# Editing an antibody Fv against a WXG100 family protein

The target is a WXG100 family type VII secretion target from Microbacteriaceae, possibly a single domain of the full protein. The binding site is a helical surface that mixes charged and hydrophobic side chains.

Target sequence: MAGVIADPKDLRNVRSALDRCQKDIDRALAQVRGTLRSANWRDDRRVKFEKDLESLLGSIARFSKDADELKTYLGRKADELDRFLSN

Starting Fv: VH: EVQLVQSGAEVKKPGSSVKVSCKASGGTFNSYSVNWVRQAPGQGLEWMGGIFLYVGEINYAQKFQGRVTITADESTSTAYMELSSLRSEDTAVYFCARRLNVAQLNLDIWGQGTMVTVSS VL: QSVLTQPPSASGTPGLRVTISCSGSSSNIGDSLINWYQHLPGTAPKLLIHSNNDRPSGVPDRFSGSKSGTSASLAISGLQSEDEADYYCAAVLLLTGSQVFGGGTKLTVL

Structure prediction before any mutation:
Amino acid sequence: MAGVIADPKDLRNVRSALDRCQKDIDRALAQVRGTLRSANWRDDRRVKFEKDLESLLGSIARFSKDADELKTYLGRKADELDRFLSN
Amino acid sequence: EVQLVQSGAEVKKPGSSVKVSCKASGGTFNSYSVNWVRQAPGQGLEWMGGIFLYVGEINYAQKFQGRVTITADESTSTAYMELSSLRSEDTAVYFCARRLNVAQLNLDIWGQGTMVTVSS
Amino acid sequence: QSVLTQPPSASGTPGLRVTISCSGSSSNIGDSLINWYQHLPGTAPKLLIHSNNDRPSGVPDRFSGSKSGTSASLAISGLQSEDEADYYCAAVLLLTGSQVFGGGTKLTVL
């Protein structure tokens, strides 16, 4: 028996919040792409903006990968705790 | 976990169309994009386009704009790529591949490939 | 049509290190994320490196990636005979949702 420091419900709530955050990022990026694709805007400032944003999105991509790994851990841990509590 | 299984090899005549299917199992089908990449004999990999159902987005490589149509059927978890007005240069292996979300552009799960031969 | 330039071939000795280069311009490789794919004949491509230097689960740590300016590099240390394959870099454009592949490098292990 180990000391229980987590509630399975809370672990699943955190997982759901991460999933919502990632989906909101996907929607926001799709909105930006759609707007830029249709925009009548062709100058050096657009080129610079797109380069800066591309770099920022690289950092967001790393967050999304870490979130996927954490979601997997939280789901597994919550399932383990459920099995422990049902015994 | 996620697996992509493609339809079988096809032999087509010039001027016709081909429709290749990519059936996904595992995961939530609309939570990632399905992308299409081809390789002609002796050539490298070439991205053709992709579909991301969750956000309602379809993107095509400029080279294929007007000839390629990418669709998906959520009820069967199947994506399709249709290439029209086939030429002998379209002889290639066609792969489908998964991209997990828009913020990650890595193709981490690939189908087995579908050989399409265009000959008269 | 952006072009990423890779040497068409490379060779290495078992147990040693080999690097494969990928060169482009500021318009395709600049701040873009670079992925690397391994392609064994008759199989589907396999993702080796994504986001310049990240290794997916299941890829040995002897594979590494780097990027500087308009150049990216794949390094393979402790080279093994099963590493003989084609290797592709790809520039990833998050704002367009597209990828541009390099021409590929055929690696021979001697």
């Amino acid at each position: 028996m180990a000391g229980v420091i987590a509630d399975p419900k809370d672990l699943r709530n955190v997982r759901s919040a991460l999933d919502r955050c990632q989906k909101d990022i996907d929607r926001a990026l799709a909105q930006v792409r759609g707007t830029l694709r249709s925009a009548n805007w062709r100058d050096d400032r657009r080129v610079k903006f797109e380069k800066d944003l591309e770099s920022l999105l690289g950092s967001i991509a790393r967050f999304s990968k870490d979130a996927d790994e954490l979601k997997t851990y939280l789901g597994r841990k919550a399932d383990e705790l459920d099995r422990f509590l049902s015994n | 976990e996620v697996q992509l299984v493609q339809s079988g090899a096809e032999v087509k005549k010039p001027g016709s169309s081909v429709k290749v299917s990519c059936k996904a199992s595992g995961g939530t089908f609309n939570s990632y994009s399905v992308n299409w990449v081809r390789q002609a004999p002796g050539q490298g990999l070439e991205w053709m386009g992709g579909i991301f159902l969750y956000v309602g987005e379809i993107n095509y490589a400029q080279k294929f704009q007007g000839r390629v149509t990418i669709t998906a059927d959520e009820s069967t978890s199947t994506a399709y790529m249709e290439l029209s007005s086939l030429r002998s240069e379209d002889t290639a292996v066609y792969f489908c591949a998964r991209r997990l979300n828009v913020a990650q552009l890595n193709l981490d799960i690939w189908g087995q490939g579908t050989m399409v031969t265009v000959s008269s | 049509q952006s072009v990423l330039t890779q040497p068409p071939s490379a060779s290495g000795t078992p147990g040693l290190r080999v690097t494969i280069s990928c060169s482009g311009s500021s318009s395709n490789i600049g701040d873009s994320l670079i992925n690397w794919y391994q392609h064994l004949p008759g199989t589907a491509p396999k993702l080796l490196i994504h986001s310049n230097n990240d290794r997916p689960s299941g890829v040995p740590d002897r594979f590494s990636g780097s990027k500087s300016g308009t150049s990216a590099s794949l390094a393979i240390s402790g080279l093994q005979s099963e590493d003989e394959a084609d290797y592709y870099c790809a520039a990833v454009l998050l704002l367009t949702g597209s990828q541009v592949f390099g021409g590929g490098t055929k690696l021979t292990v001697l």

All structures and changes in binding described here are computed, and none is confirmed by measurement. Binder residues carry HC (heavy chain) or LC (light chain) and are numbered sequentially along each chain; unprefixed residues are the target's. Each mutant is built on, and compared with, the reference, meaning the best design so far.

## LC G97A

LC G97, in CDR-L3, only grazes R33. The predicted consequence of LC G97A is a gain in binding, and this mutant becomes the reference. The alanine packs against R33, and LC L95 gains a backbone hydrogen bond to that arginine. The added methyl probably fills a small gap and may also steady the loop.

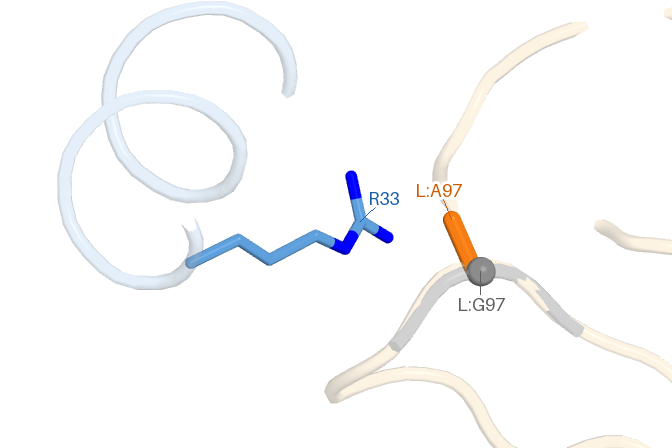
LC G97A beside R33, with the old side chain in gray, the new one in orange and target residues in blue. Here and below, any dashes link polar atoms that lie close in one sampled model; the description keeps to bonds found in a majority of the models.

## HC N59D

HC N59, in CDR-H2, hydrogen-bonds to R37. The HC N59D mutant is a weaker predicted binder than the reference and is set aside. The aspartate forms a salt bridge with R37, but HC E57 stops packing on A30 and LC L95 loses its bond to R33. A second acid so near HC E57 may disturb the local arrangement more than the bridge repays.

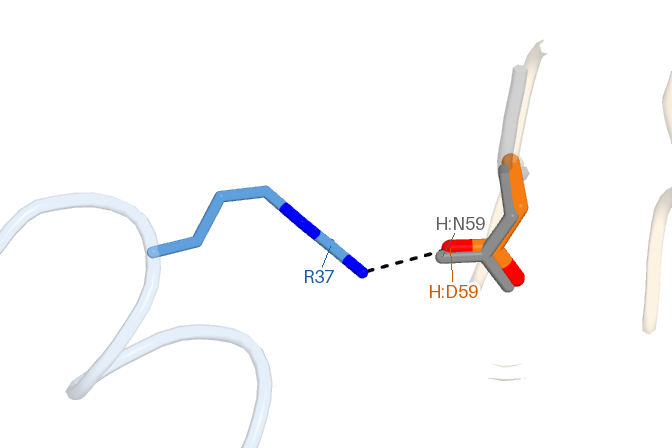
HC N59D with R37.

## LC L94I

LC L94, in CDR-L3, packs on L57 and makes backbone hydrogen bonds to R33 and E54. With LC L94I present, the binder's grip is expected to stay about the same, so the reference stands. Isoleucine keeps all these contacts, plausibly because it is similarly hydrophobic and the bonds come from the main chain.

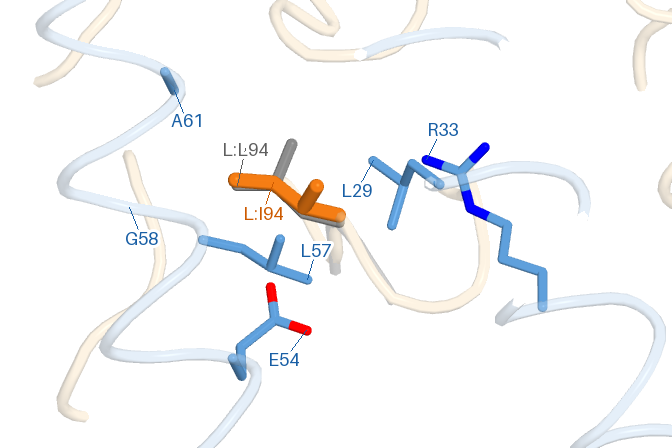
LC L94I among R33, E54, L57 and nearby target residues.

## HC A103L + LC L33F

HC A103, in CDR-H3, has only marginal contact with D26, A61 and S64, as does LC L33, in CDR-L1, with G58 and A61. HC A103L + LC L33F yields a binder predicted to grip more firmly, and both edits are carried forward. The leucine packs on I25 and A61, the phenylalanine on A61 and R62. Fuller hydrophobic coverage around A61 likely outweighs the packing lost elsewhere on D26, L29 and K65, though the credit belongs to the pair.

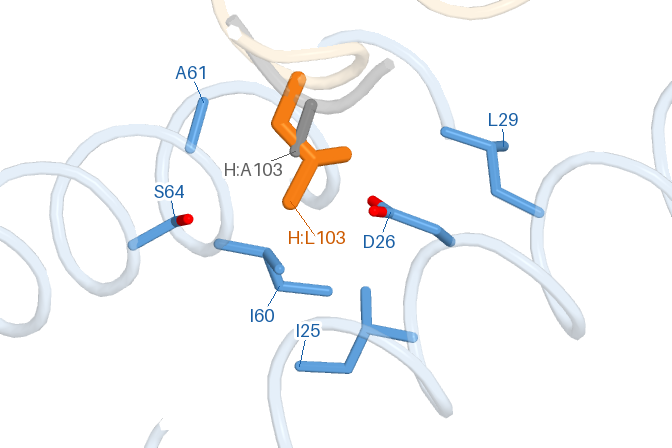
HC A103L near I25, I60, A61 and their neighbors.

## HC N59Y + HC V102R

HC N59 hydrogen-bonds to R37, and HC V102, in CDR-H3, packs on D26. HC N59Y + HC V102R is roughly binding-neutral in the model and is not kept. The tyrosine leaves R37 to pack on and hydrogen-bond with R33. The arginine forms salt bridges with D19 and D26 but sits close to the like-charged K71. These gains and costs may simply cancel.

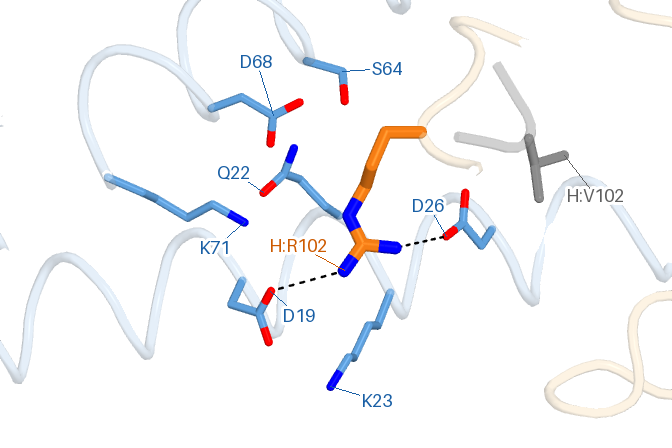
HC V102R with D19, D26 and K71 among the residues drawn, the old binder laid onto the new pose.

## LC F33I + LC L93P

LC F33 packs on A61 and R62, while LC L93, in CDR-L3, just brushes E54. The LC F33I + LC L93P mutant is predicted to perform on par with the reference, which stays. The isoleucine finds no lasting contact, the proline still only brushes E54, and HC L103 picks up I60. The ring's packing appears dispensable in this combination.

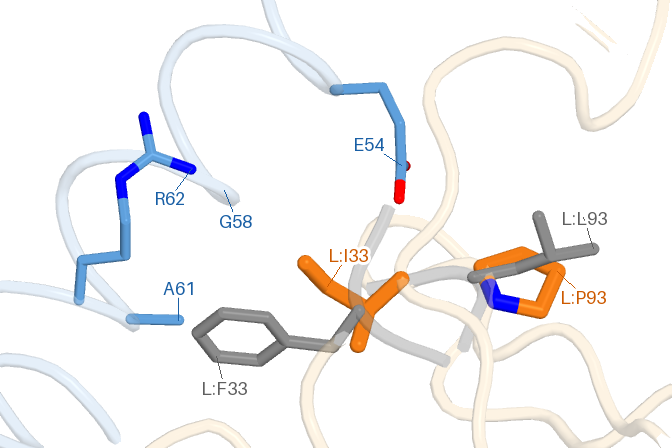
LC F33I + LC L93P near E54, G58, A61 and R62.

## LC F33M

This edit changes LC F33 alone, removing the ring that lies against A61 and R62. The computed consequence of LC F33M is little difference in binding, so the phenylalanine remains. Methionine packs on G58 instead, and HC L103 loses contact with A61. This position evidently does not need an aromatic side chain.

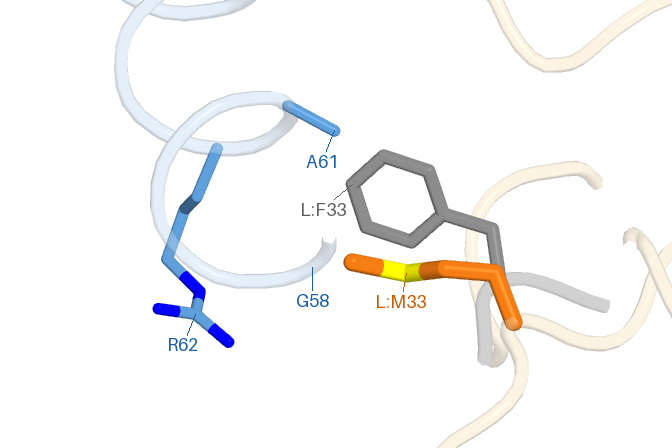
LC F33M beside G58, A61 and R62.

## LC F33W + LC L93H

Again the starting points are LC F33, on A61 and R62, and LC L93, at the edge of E54. The LC F33W + LC L93H mutant is much like the reference in predicted binding and is not adopted. Tryptophan packs on G58, while histidine packs against E54 and hydrogen-bonds to it. Contacts elsewhere with K65 and D68 are lost, perhaps offsetting the new bond.

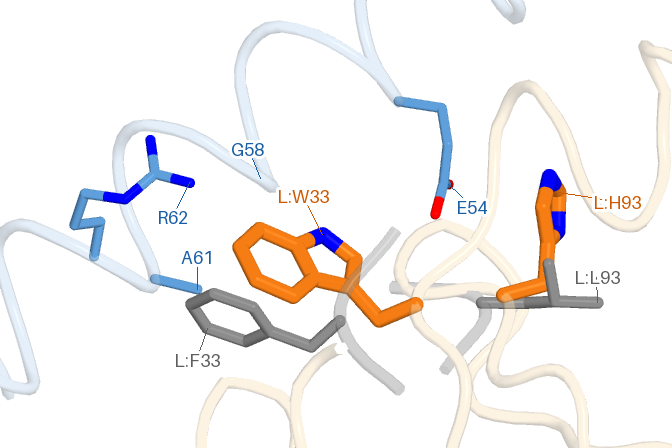
LC F33W + LC L93H with E54, G58, A61 and R62.

## HC E57A + LC T96I

HC E57, in CDR-H2, packs on A30 and R33 and forms a salt bridge with R33, which LC T96, in CDR-L3, hardly reaches. With HC E57A + LC T96I present, the binder's hold is predicted to loosen, and both edits are dropped. The alanine only skims A30, the isoleucine makes little contact with R33, and neighboring HC V55 comes off A30. Losing the salt bridge is a likely cause, though that edit is not tested alone.

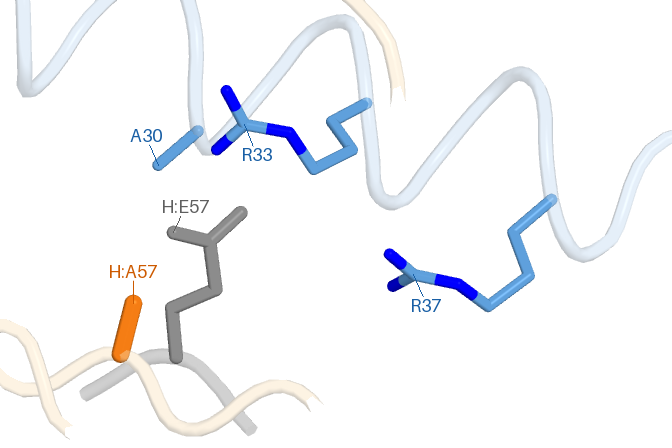
HC E57A near A30, R33 and R37.

## HC N101G

In the reference, HC N101 of CDR-H3 hydrogen-bonds to D68. HC N101G yields a binder expected to grip more firmly, and it becomes the new reference. Glycine has no persistent target contact, but HC F52 regains packing on D26 and LC F33 reaches K65, while HC Q104 and LC D54 stop packing on that lysine. The benefit seems indirect: a more flexible loop may let its neighbors settle better.

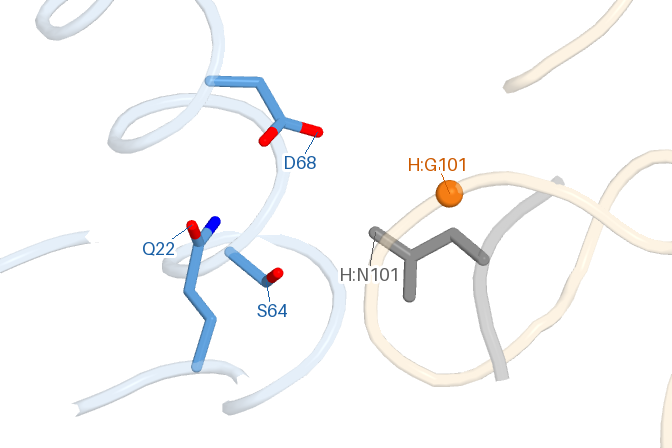
HC N101G with Q22, S64 and D68.

## LC L94I with HC G101 in place

LC L94 still packs on L57 and bonds through its backbone to R33 and E54. On this background, LC L94I is again about neutral for predicted binding, and leucine stays. Isoleucine keeps L57 and E54 but loses the R33 bond, while HC Q104 gains hydrogen bonds to S64 and D68. Either aliphatic side chain seems adequate over L57.

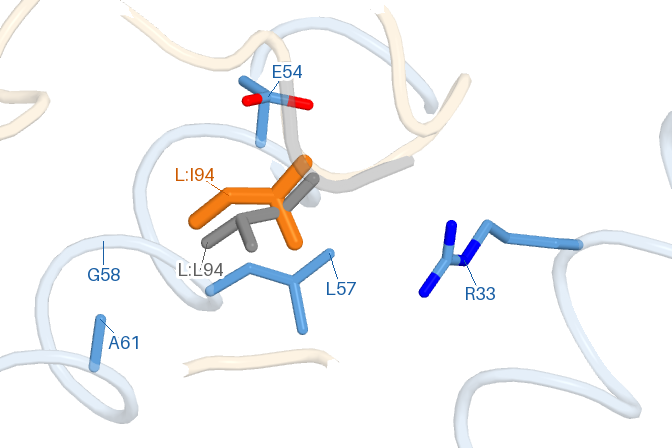
LC L94I with R33, E54, L57, G58 and A61.

## HC N59Q + HC V102S

HC N59 hydrogen-bonds to R37, and HC V102 now packs on Q22 and S64. The HC N59Q + HC V102S mutant performs worse than the reference in the prediction and is discarded. Glutamine preserves the R37 bond, while serine packs on D26 and bonds to it through both backbone and side chain. These polar contacts may not repay the valine's lost packing, although a cost from the longer glutamine cannot be excluded.

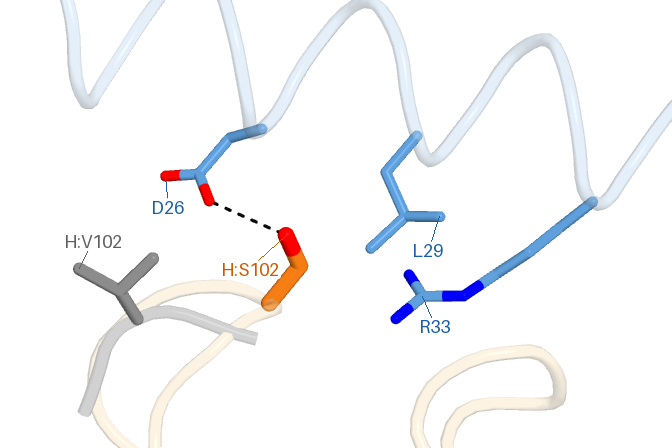
HC V102S near D26, L29 and R33, with the old binder laid onto the new pose.

## HC F52D + LC L95I

HC F52, in CDR-H2, packs on D26. LC L95, in CDR-L3, packs on L36, E50, L53 and L57 and makes a backbone hydrogen bond to E54. The modelled consequence of HC F52D + LC L95I is a loss of binding, so neither edit is kept. The aspartate makes no stable contact, and HC Y54 stops packing on R27. Isoleucine holds L36, L53 and E54 but gives up E50 and L57. Placing an acid near D26 and reshaping the hydrophobic contact could both contribute.

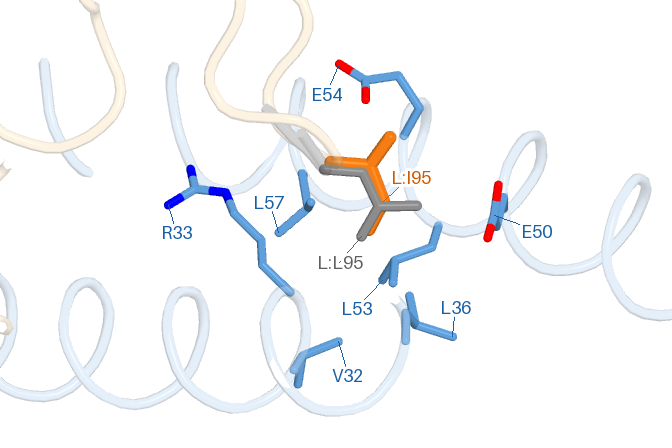
LC L95I among L36, E50, L53, E54, L57 and nearby residues.

## LC L93A

LC L93 has only a glancing contact with E54. LC L93A makes a weaker predicted binder, and the reference is retained. Alanine touches E54 just as lightly, so the contacts do not explain the result. Since proline and histidine are tolerated in the earlier paired mutants, alanine may give the loop too little support, but that is speculation.

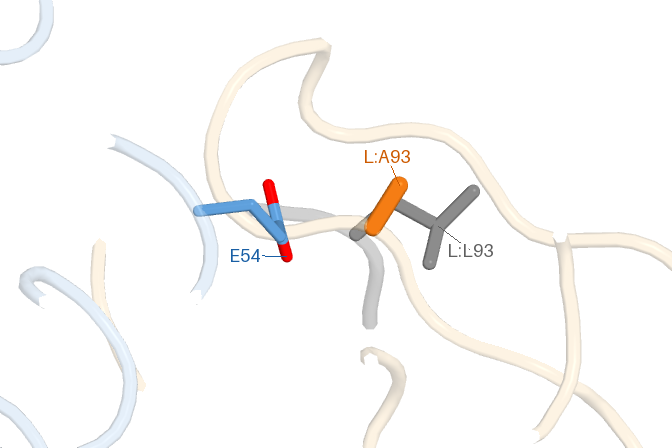
LC L93A beside E54.

## HC V55H + HC E57L

In CDR-H2, HC V55 packs on D26, R27 and A30, while HC E57 packs on A30 and R33 and bridges to the latter. With HC V55H + HC E57L present, the hold is expected to loosen greatly, and the mutant is rejected. Histidine hydrogen-bonds to D26 but retains packing only on R27; leucine covers A30 but leaves R33. Losing the salt bridge along with the valine's compact fit plausibly explains the large drop.

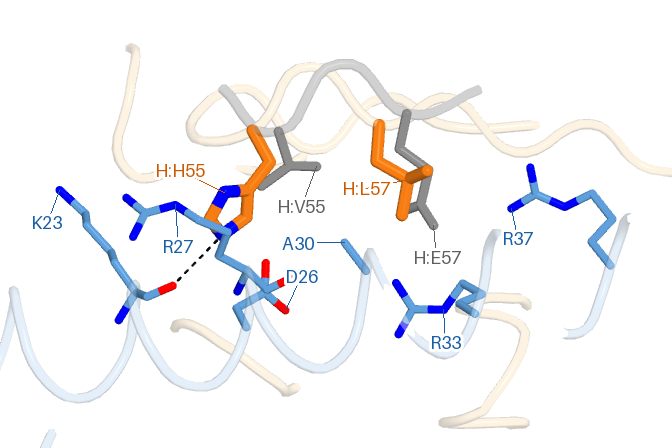
HC V55H + HC E57L with D26, R27, A30, R33 and neighboring residues.

## LC D54K + LC L95I

LC D54, in CDR-L2, forms a salt bridge with K65 but lies near the like-charged E69. LC L95 covers L36, E50, L53 and L57. LC D54K + LC L95I is predicted to hinder binding and is not carried forward. The lysine loses K65 without engaging E69, and the isoleucine keeps only its L53 packing and backbone bond to E54. Either the broken bridge or the shrunken hydrophobic contact could be responsible.

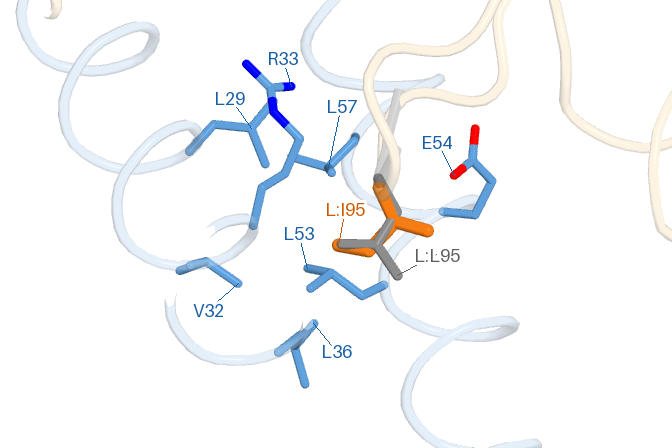
LC L95I near L36, L53, E54, L57 and surrounding residues.

## The resulting design

The best design overall carries HC N101G + HC A103L + LC L33F + LC G97A. Its predicted binding is far better than that of the starting Fv, with moderate confidence in the modelled interface.

Final Fv: VH: EVQLVQSGAEVKKPGSSVKVSCKASGGTFNSYSVNWVRQAPGQGLEWMGGIFLYVGEINYAQKFQGRVTITADESTSTAYMELSSLRSEDTAVYFCARRLGVLQLNLDIWGQGTMVTVSS VL: QSVLTQPPSASGTPGLRVTISCSGSSSNIGDSFINWYQHLPGTAPKLLIHSNNDRPSGVPDRFSGSKSGTSASLAISGLQSEDEADYYCAAVLLLTASQVFGGGTKLTVL

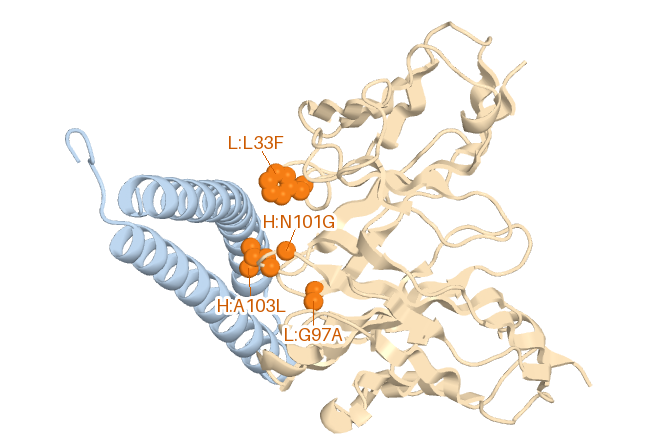
The whole final complex, target in pale blue and binder in pale orange, with side chains that differ from the start as orange spheres.

## What this target wants from a binder

Around R33, the predictions favor an acid at HC 57, alanine over glycine at LC 97, and a neutral asparagine at HC 59 facing R37. HC F52, HC Y54 and HC V55 supply aromatic and compact packing along K23, D26, R27 and A30. On the hydrophobic patch of L36, L53 and L57, they favor leucine at LC 95 and accept leucine or isoleucine at LC 94, with both backbones bonding to E54.

Near I60 and A61, the favored pairing is HC L103 with LC F33, although methionine serves about as well at LC 33. Glycine is preferred to asparagine at HC 101, and LC D54 provides a counter-charge for K65.

The predictions disfavor aspartate at HC 59 and alanine at LC 93. Every mutant that replaces HC E57 or LC L95 also fares worse, as do those carrying HC F52D, HC V55H, HC V102S or LC D54K, though all are tested only in pairs. Avoid trading established packing for an extra hydrogen bond or salt bridge, an exchange that brings no predicted gain here.